# Designing a minibinder against a MerR family regulator

How can a small protein grip a surface that mixes hydrophobic and charged side chains? The site on this MerR family transcriptional regulator from Micrococcaceae offers both, so a binder must cover nonpolar groups without stranding charges.

Target sequence: MSIQIENLTPSDLDQLVSTVDAAAAAGVHPQTVRQWKARGKLDPSGLDKYNRPLYKLVDVLRTEKETRYRR

Starting binder, 93 residues: EEEEEEKGDEEEAKEIIKDLFDDFLDAVDDVLDDDDDEDDSANAALAAELKKLVAELASVVKNISKNGKVSIKDVIEFRKLERKAEKLLDKLK

Backbone model:
């Protein structure tokens, strides 16, 4: 698709996900992602235009891996 | 100011996904290798469906590994197939 959406990069599109999408990628409920943020285990890498947190996909996966092993 | 280096992020994401798949393969091998019931037709049907899902999972992991980047769509697809396969594993146990 060459619609010329120039304010987007491939890594930004593929790596920044909403709380719901982060939960789906991690195999957890969205409330778990919210608790990771509240406890400082997962930091947002951006905000959407409604000021909702966006996360890097790798950060979400790393946080799930770390919490899985620490249990 | 530029963001931090991200080349390692794509490789790390791929490695985490591969680790999840390898862990799943170990669970599948444990169930299928220990279930040596070549004449049990009910378990044979479940094992065949499980092998099909494993092949689908392997295809998703292969696509993730071949692409230069990890997409959220591919990760979600992996998790959906993983969950379906876990249900079949539970039935075989």
């Amino acid at each position: 698709m060459s619609i010329q959406i120039e304010n987007l990069t491939p890594s930004d599109l593929d790596q920044l996900v909403s709380t719901v999408d982060a939960a789906a990628a991690a195999g957890v409920h969205p409330q778990t992602v919210r608790q990771w943020k509240a406890r400082g285990k997962l930091d947002p890498s951006g905000l959407d235009k409604y000021n909702r947190p966006l996360y890097k996909l790798v950060d979400v996966l790393r946080t799930e891996k770390e919490t899985r092993y620490r249990r | 100011e530029e963001e931090e280096e991200e080349k390692g992020d794509e490789e790390e994401a791929k490695e985490i996904i591969k680790d999840l798949f390898d862990d799943f393969l170990d669970a599948v091998d444990d169930v299928l290798d220990d279930d040596d019931d070549e004449d049990d037709s009910a378990n044979a049907a479940l094992a065949a469906e499980l092998k099909k899902l494993v092949a689908e999972l392997a295809s998703v992991v292969k696509n993730i590994s071949k692409n230069g980047k990890v997409s959220i769509k591919d990760v979600i697809e992996f998790r959906k197939l993983e969950r379906k396969a876990e249900k079949l594993l539970d039935k075989l146990k």

All structures here are computed, and each change in binding reflects a model's rating of the interface, not a measurement. Every mutant is compared with the parent sequence, the best design so far. Substitutions always refer to the binder.

## Mutant 1

Problem: What does D9Y/A13D/I16Y/S71R do?

Solution: It is predicted to bind worse, in a different pose. In the binder's first helix, Tyr9 loses the salt bridge to target Lys56, and Asp13 trades target Val58 for Arg62. Tyr16 keeps target Lys65 but leaves Leu61 and Arg62. Lost hydrophobic packing may contribute.

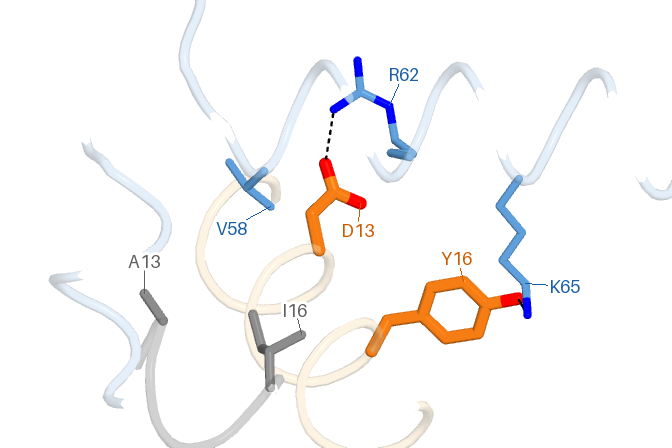
I16Y and A13D near target Val58, Arg62 and Lys65, with the old binder laid onto the new pose (old side chains gray, new orange, target blue). Here and below, any dashes link polar atoms that lie close in one sampled model; some don't hold up in repeat predictions, and the text doesn't count them.

## Mutant 2

Problem: How does E3Y/E12L/K69R/V70A fare?

Solution: It ranks far lower, with no reliable pose. In the parent, binder Glu12 pairs with target Arg62, while loop residues Lys69 and Val70 meet target Asp14 and Leu57. Leucine cannot form Glu12's salt bridge, one possible cause.

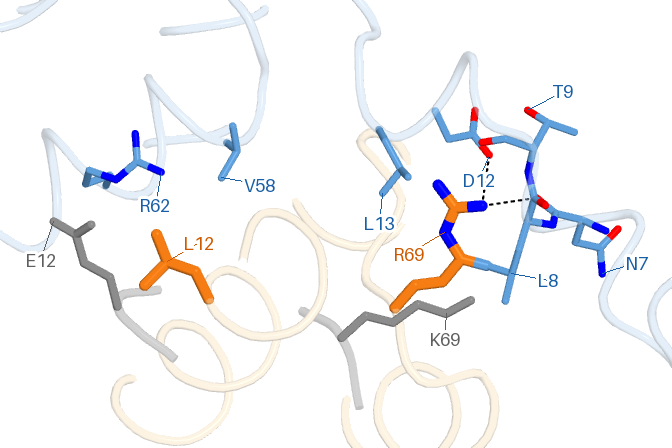
K69R and E12L, with target residues including Asp12, Val58 and Arg62.

## Mutant 3

Problem: What follows from I72L/R83K?

Solution: Computed binding goes up, and this becomes the parent sequence. In the binder's third helix, Leu72 keeps target Val17 and Asp21 but releases Ala25. Lys83 hydrogen-bonds to the backbone of target Gly27, which arginine only grazed. Binder Glu82 also gains a salt bridge to target Arg68.

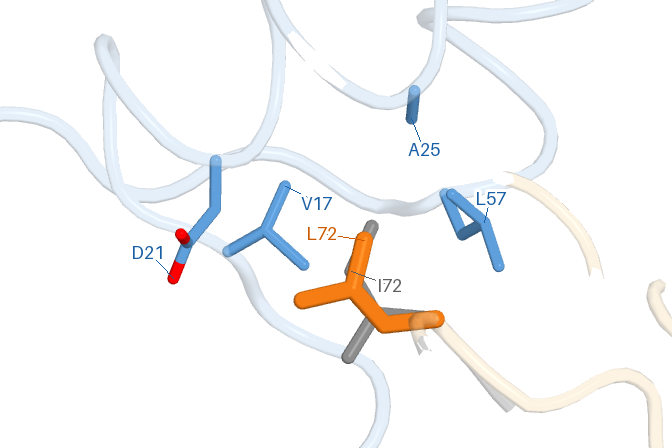
I72L beside target Val17, Asp21, Ala25 and Leu57.

## Mutant 4

Problem: How does E10A/L20H/R79A/K93Q compare?

Solution: It is predicted to bind better and is carried forward. Binder His20 rests against target Arg68, which leucine scarcely reached. Ala79 gives up arginine's bonds to target Ala25 and Glu64, but also removes a positive charge near Arg68. That relief may help offset those losses and the broken salt bridges of binder Asp19 and Glu82.

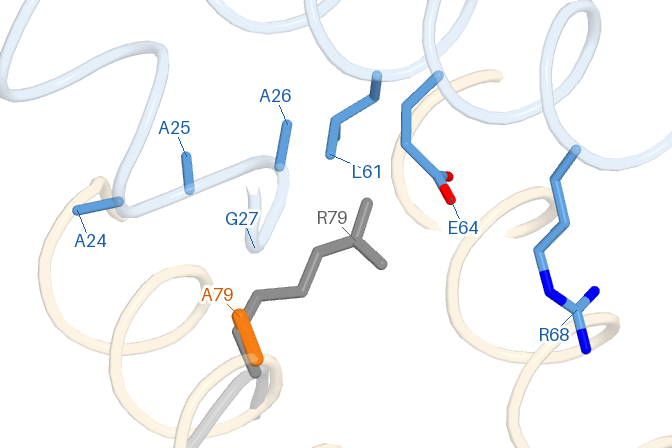
R79A near target Ala25, Glu64 and Arg68.

## Mutant 5

Problem: What is the effect of E3K/D9A/A13L/I76V?

Solution: Computed binding goes down. Binder Leu13 reaches target Leu57 and Leu61 as well as Val58, and Val76 preserves its predecessor's contacts. However, Ala9 cannot pair with target Lys56, and binder Ile16 leaves target Lys65. These losses may outweigh the extra hydrophobic contact.

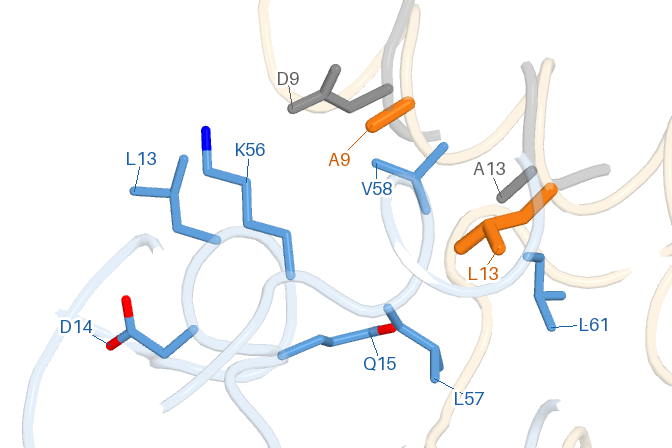
A13L and D9A near target Lys56, Leu57, Val58 and Leu61.

## Mutant 6

Problem: What happens with E3N/E12M/A13G/K83T?

Solution: The set is predicted to be highly damaging, and the pose is uncertain. Binder Met12 lacks the charge to pair with target Arg62. Gly13 removes the methyl group against target Val58 and may loosen the helix, while Thr83 may be too short to reach target Gly27.

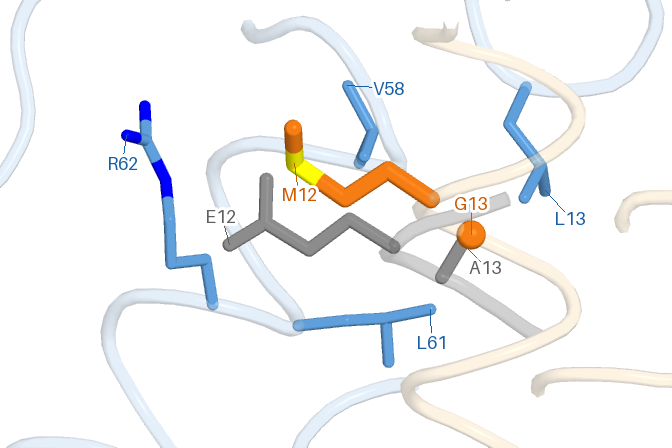
E12M and A13G near target Val58, Leu61 and Arg62.

## Mutant 7

Problem: Where does D9S/E12M/V70S/K83R rank?

Solution: It ranks far lower, without a dependable pose. The binder loses the acids that pair with target Lys56 and Arg62, a plausible cause. Position 83 also reverts to the arginine that earlier made little contact with target Gly27.

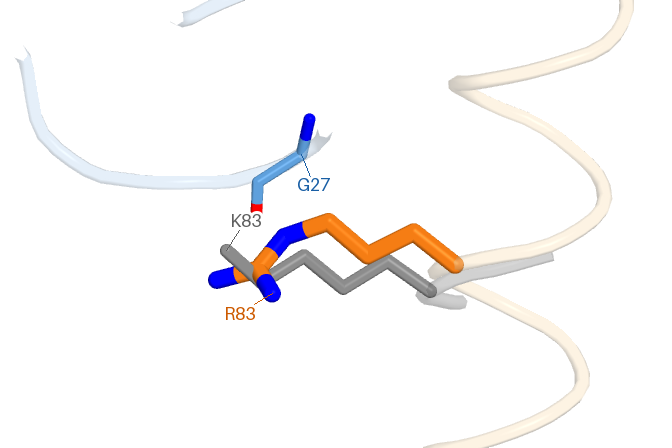
K83R near target Gly27, with the mutant laid onto the parent's pose.

## Mutant 8

Problem: What does E2A/E6A/D23E/D35L change?

Solution: It is predicted to be advantageous and becomes the parent sequence. Binder Asp23 only brushed target Arg68, whereas Glu23, one methylene longer, forms a salt bridge with it and hydrogen-bonds to target Tyr69. Reach is a likely explanation, though untested alone. Binder Ala6 touches the target lightly, and Ala2 and Leu35 make no steady contact.

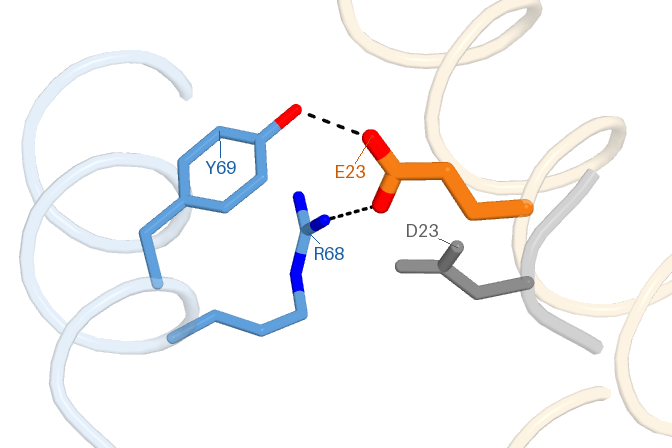
D23E beside target Arg68 and Tyr69.

## Mutant 9

Problem: How does E3A/A10K/K69Q/I76N perform?

Solution: It is predicted to bind worse. Binder Asn76 exchanges packing on target Ala24 and Ala25 for a hydrogen bond to the Ala25 backbone, and Lys10 loses alanine's contact with target Leu13. Both make nonpolar contact points polar, which may be the cost.

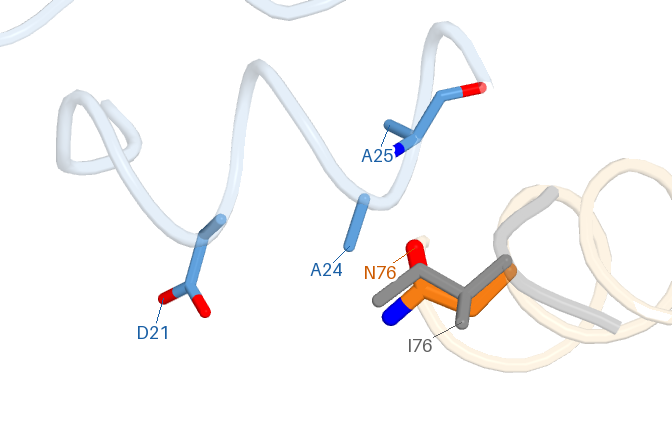
I76N near target Asp21, Ala24 and Ala25.

## Mutant 10

Problem: What comes of E3H/A13Y/L72N?

Solution: Computed binding drops sharply, and no pose is trustworthy. Binder Tyr13 may crowd target Val58, where alanine fits. Polar Asn72 is probably a poor replacement for leucine against target Val17.

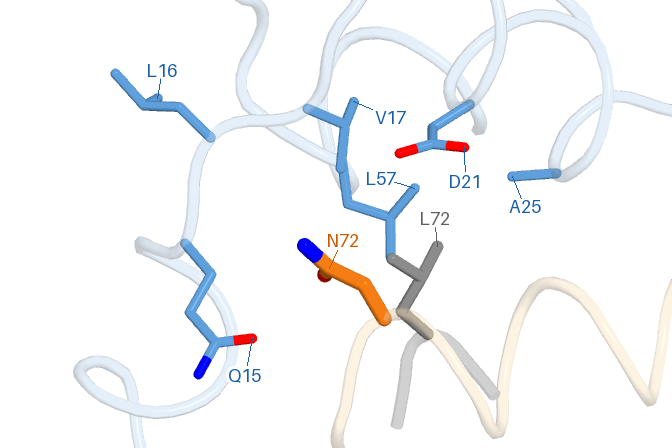
L72N near target Val17, Asp21, Ala25 and Leu57.

## Mutant 11

Problem: How does the binder respond to A6W/E12D/H20Y/E23W?

Solution: The mutant ranks much lower, with its placement unresolved. Binder Trp23 cannot keep the salt bridge to target Arg68, and Tyr20 adds bulk beside that same arginine. Binder Asp12 retains its charge but may fall short of target Arg62.

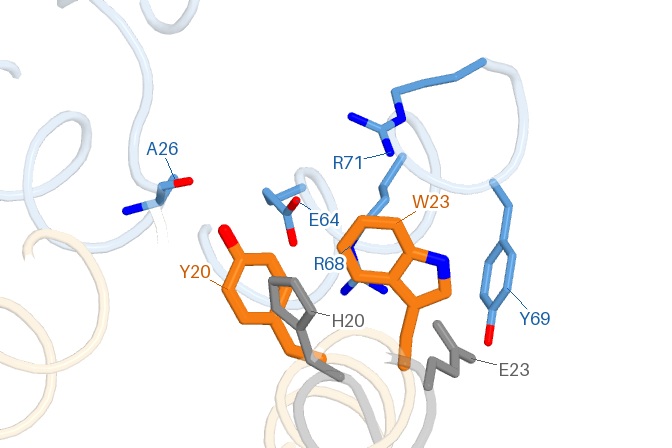
H20Y and E23W near target Arg68 and Tyr69, with the mutant laid onto the parent's pose.

## Mutant 12

Problem: What does A13E/V75I do?

Solution: It is predicted to bind much worse, and the pose shifts. Binder Ile75 adds contact with target Leu61, but Glu13 lies near the like charge of target Asp14. Binder Asp9 loses target Lys56 and Val58, and Glu12 also leaves Val58. Repulsion may be displacing the first helix.

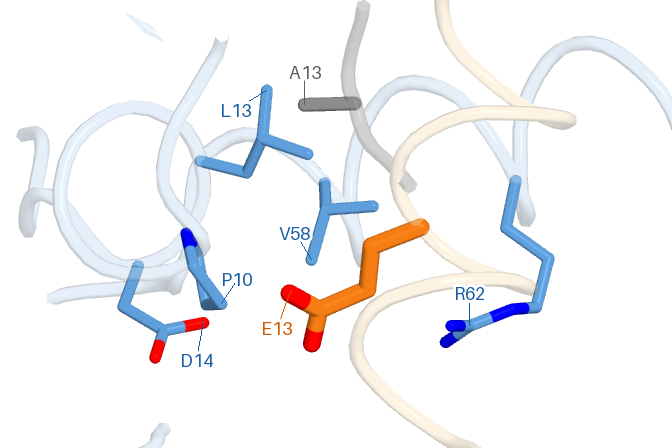
A13E near target Leu13, Asp14 and Val58, with the old binder laid onto the new pose.

## Mutant 13

Problem: How does E12Y/I16S fare?

Solution: The pair is predicted to be severely damaging, leaving no convincing pose. Binder Tyr12 lacks the charge for target Arg62. Small, polar Ser16 probably cannot cover target Leu61 and the hydrocarbon stems of Arg62 and Lys65 as isoleucine does.

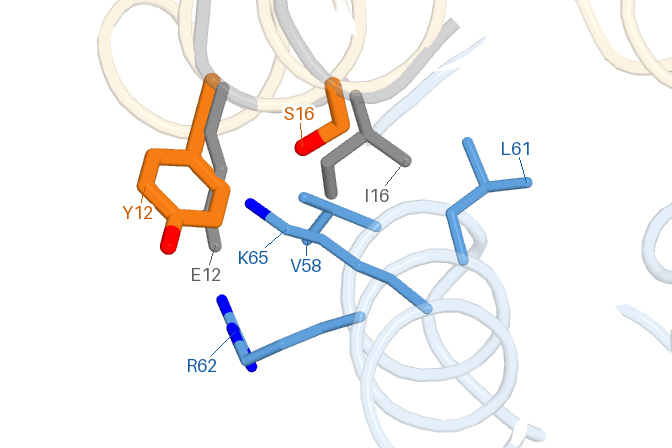
I16S and E12Y near target Val58, Leu61, Arg62 and Lys65, with the mutant laid onto the parent's pose.

## Mutant 14

Problem: What follows from D29K/G68K/E86D?

Solution: Computed binding rises, making this the parent sequence. Binder Asp86 forms a salt bridge with target Arg71, where glutamate had no steady contact. Binder Leu89 and Asp90 also engage Arg71, and Glu23 gains target Arg70. Securing this basic tail may explain the gain, though the two new lysines, neither in steady contact, could contribute indirectly.

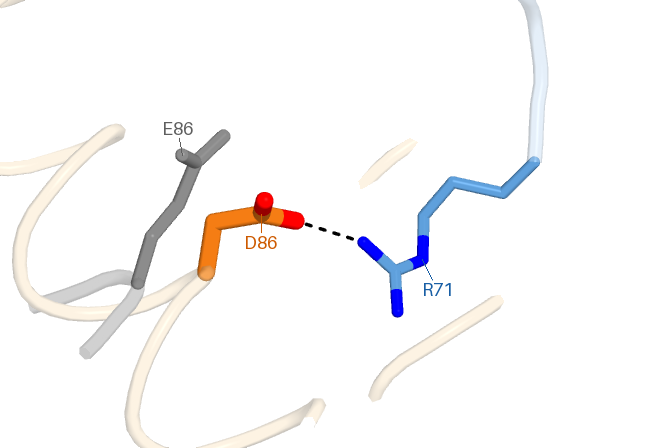
E86D beside target Arg71.

## Mutant 15

Problem: How does E12Q/I16V/A79E/L89Y compare?

Solution: It ranks far lower. Binder Gln12 keeps only a hydrogen bond to target Arg62, losing the salt bridge and Val58. The shorter Val16 no longer touches Arg62, and Tyr89 leaves target Arg71. New contacts from binder Glu79 to target Ala26 and Gly27 apparently do not compensate.

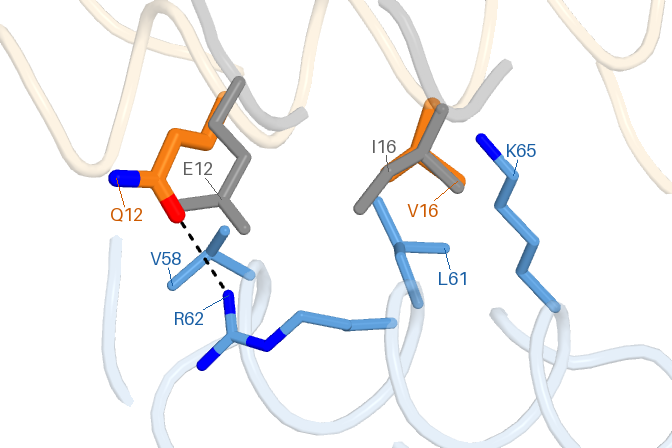
I16V and E12Q near target Val58, Leu61, Arg62 and Lys65.

## Mutant 16

Problem: What is the effect of H20D/K69Y/V70H?

Solution: Computed binding falls steeply as the pose moves. Binder Asp20 pairs with target Arg68 but sits near the negative Glu64, while binder Glu23 loses both its salt bridges. In the loop, Tyr69 drops the contact with target Ser11. The new ion pair may cost more than it gives.

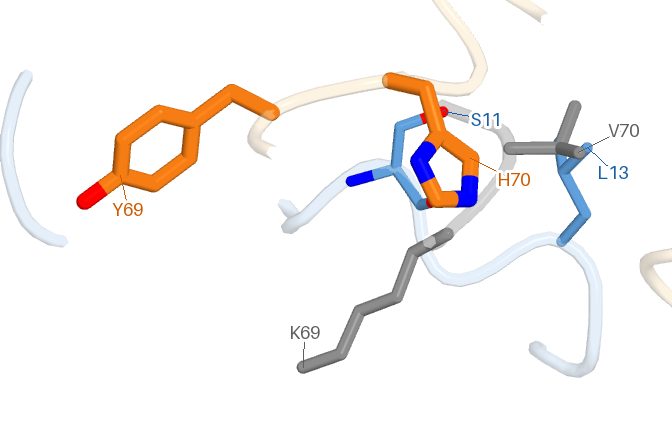
K69Y and V70H near target Ser11 and Leu13, with the old binder laid onto the new pose.

## Mutant 17

Problem: What happens with E12T/E23D/A27V/A79I?

Solution: It is predicted to bind far worse. Binder Thr12 keeps target Val58 but loses Arg62, and Asp23 forfeits the salt bridges to target Arg68 and Arg70, again suggesting that reach matters. Binder Val75 also slips off target Leu57 and Leu61.

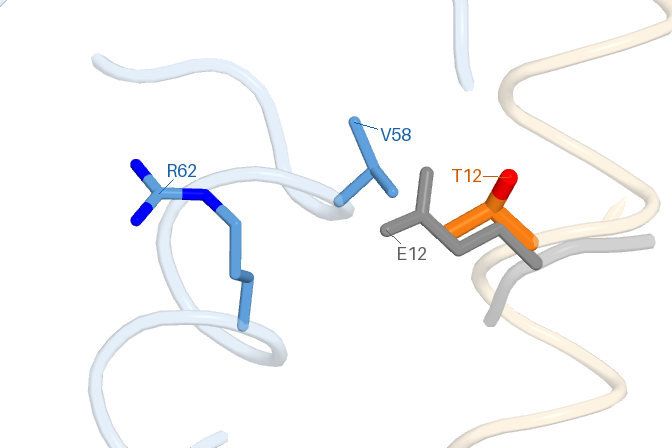
E12T near target Val58 and Arg62.

## What this target wants

The best design is mutant 14, which ranks far above the start. It carries I72L/R83K, E10A/L20H/R79A/K93Q, E2A/E6A/D23E/D35L and D29K/G68K/E86D.

Final sequence: EAEEEAKGDAEEAKEIIKDHFDEFLDAVKDVLDDLDDEDDSANAALAAELKKLVAELASVVKNISKNKKVSLKDVIEFAKLEKKADKLLDKLQ

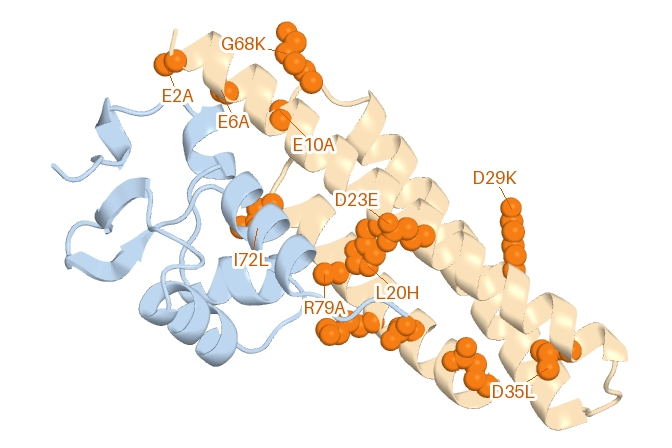
The final complex, with the target pale blue, the binder pale orange and side chains that differ from the start as orange spheres.

The predictions favor a hydrophobic center. Binder Ala13 sits against target Val58, Ile16 and Ile17 cover target Leu61, and Leu72, Val75 and Ile76 cover target Val17, Ala24, Ala25 and Leu57.

Around it, they favor acids facing the target's basic residues: binder Glu5 and Asp9 for Lys56, Glu12 for Arg62, Glu23 for Arg68 and Arg70, and Asp86 and Asp90 for Arg71. Binder His20 and Lys83 add hydrogen bonds to target Arg68 and the Gly27 backbone.

They disfavor replacing binder Asp9, Glu12, Ala13 or Ile16, shortening Glu23, making positions 72 or 76 polar, and placing acids near target Asp14 or Glu64. Every mutant combines substitutions, so these preferences are inferences from patterns, not isolated effects.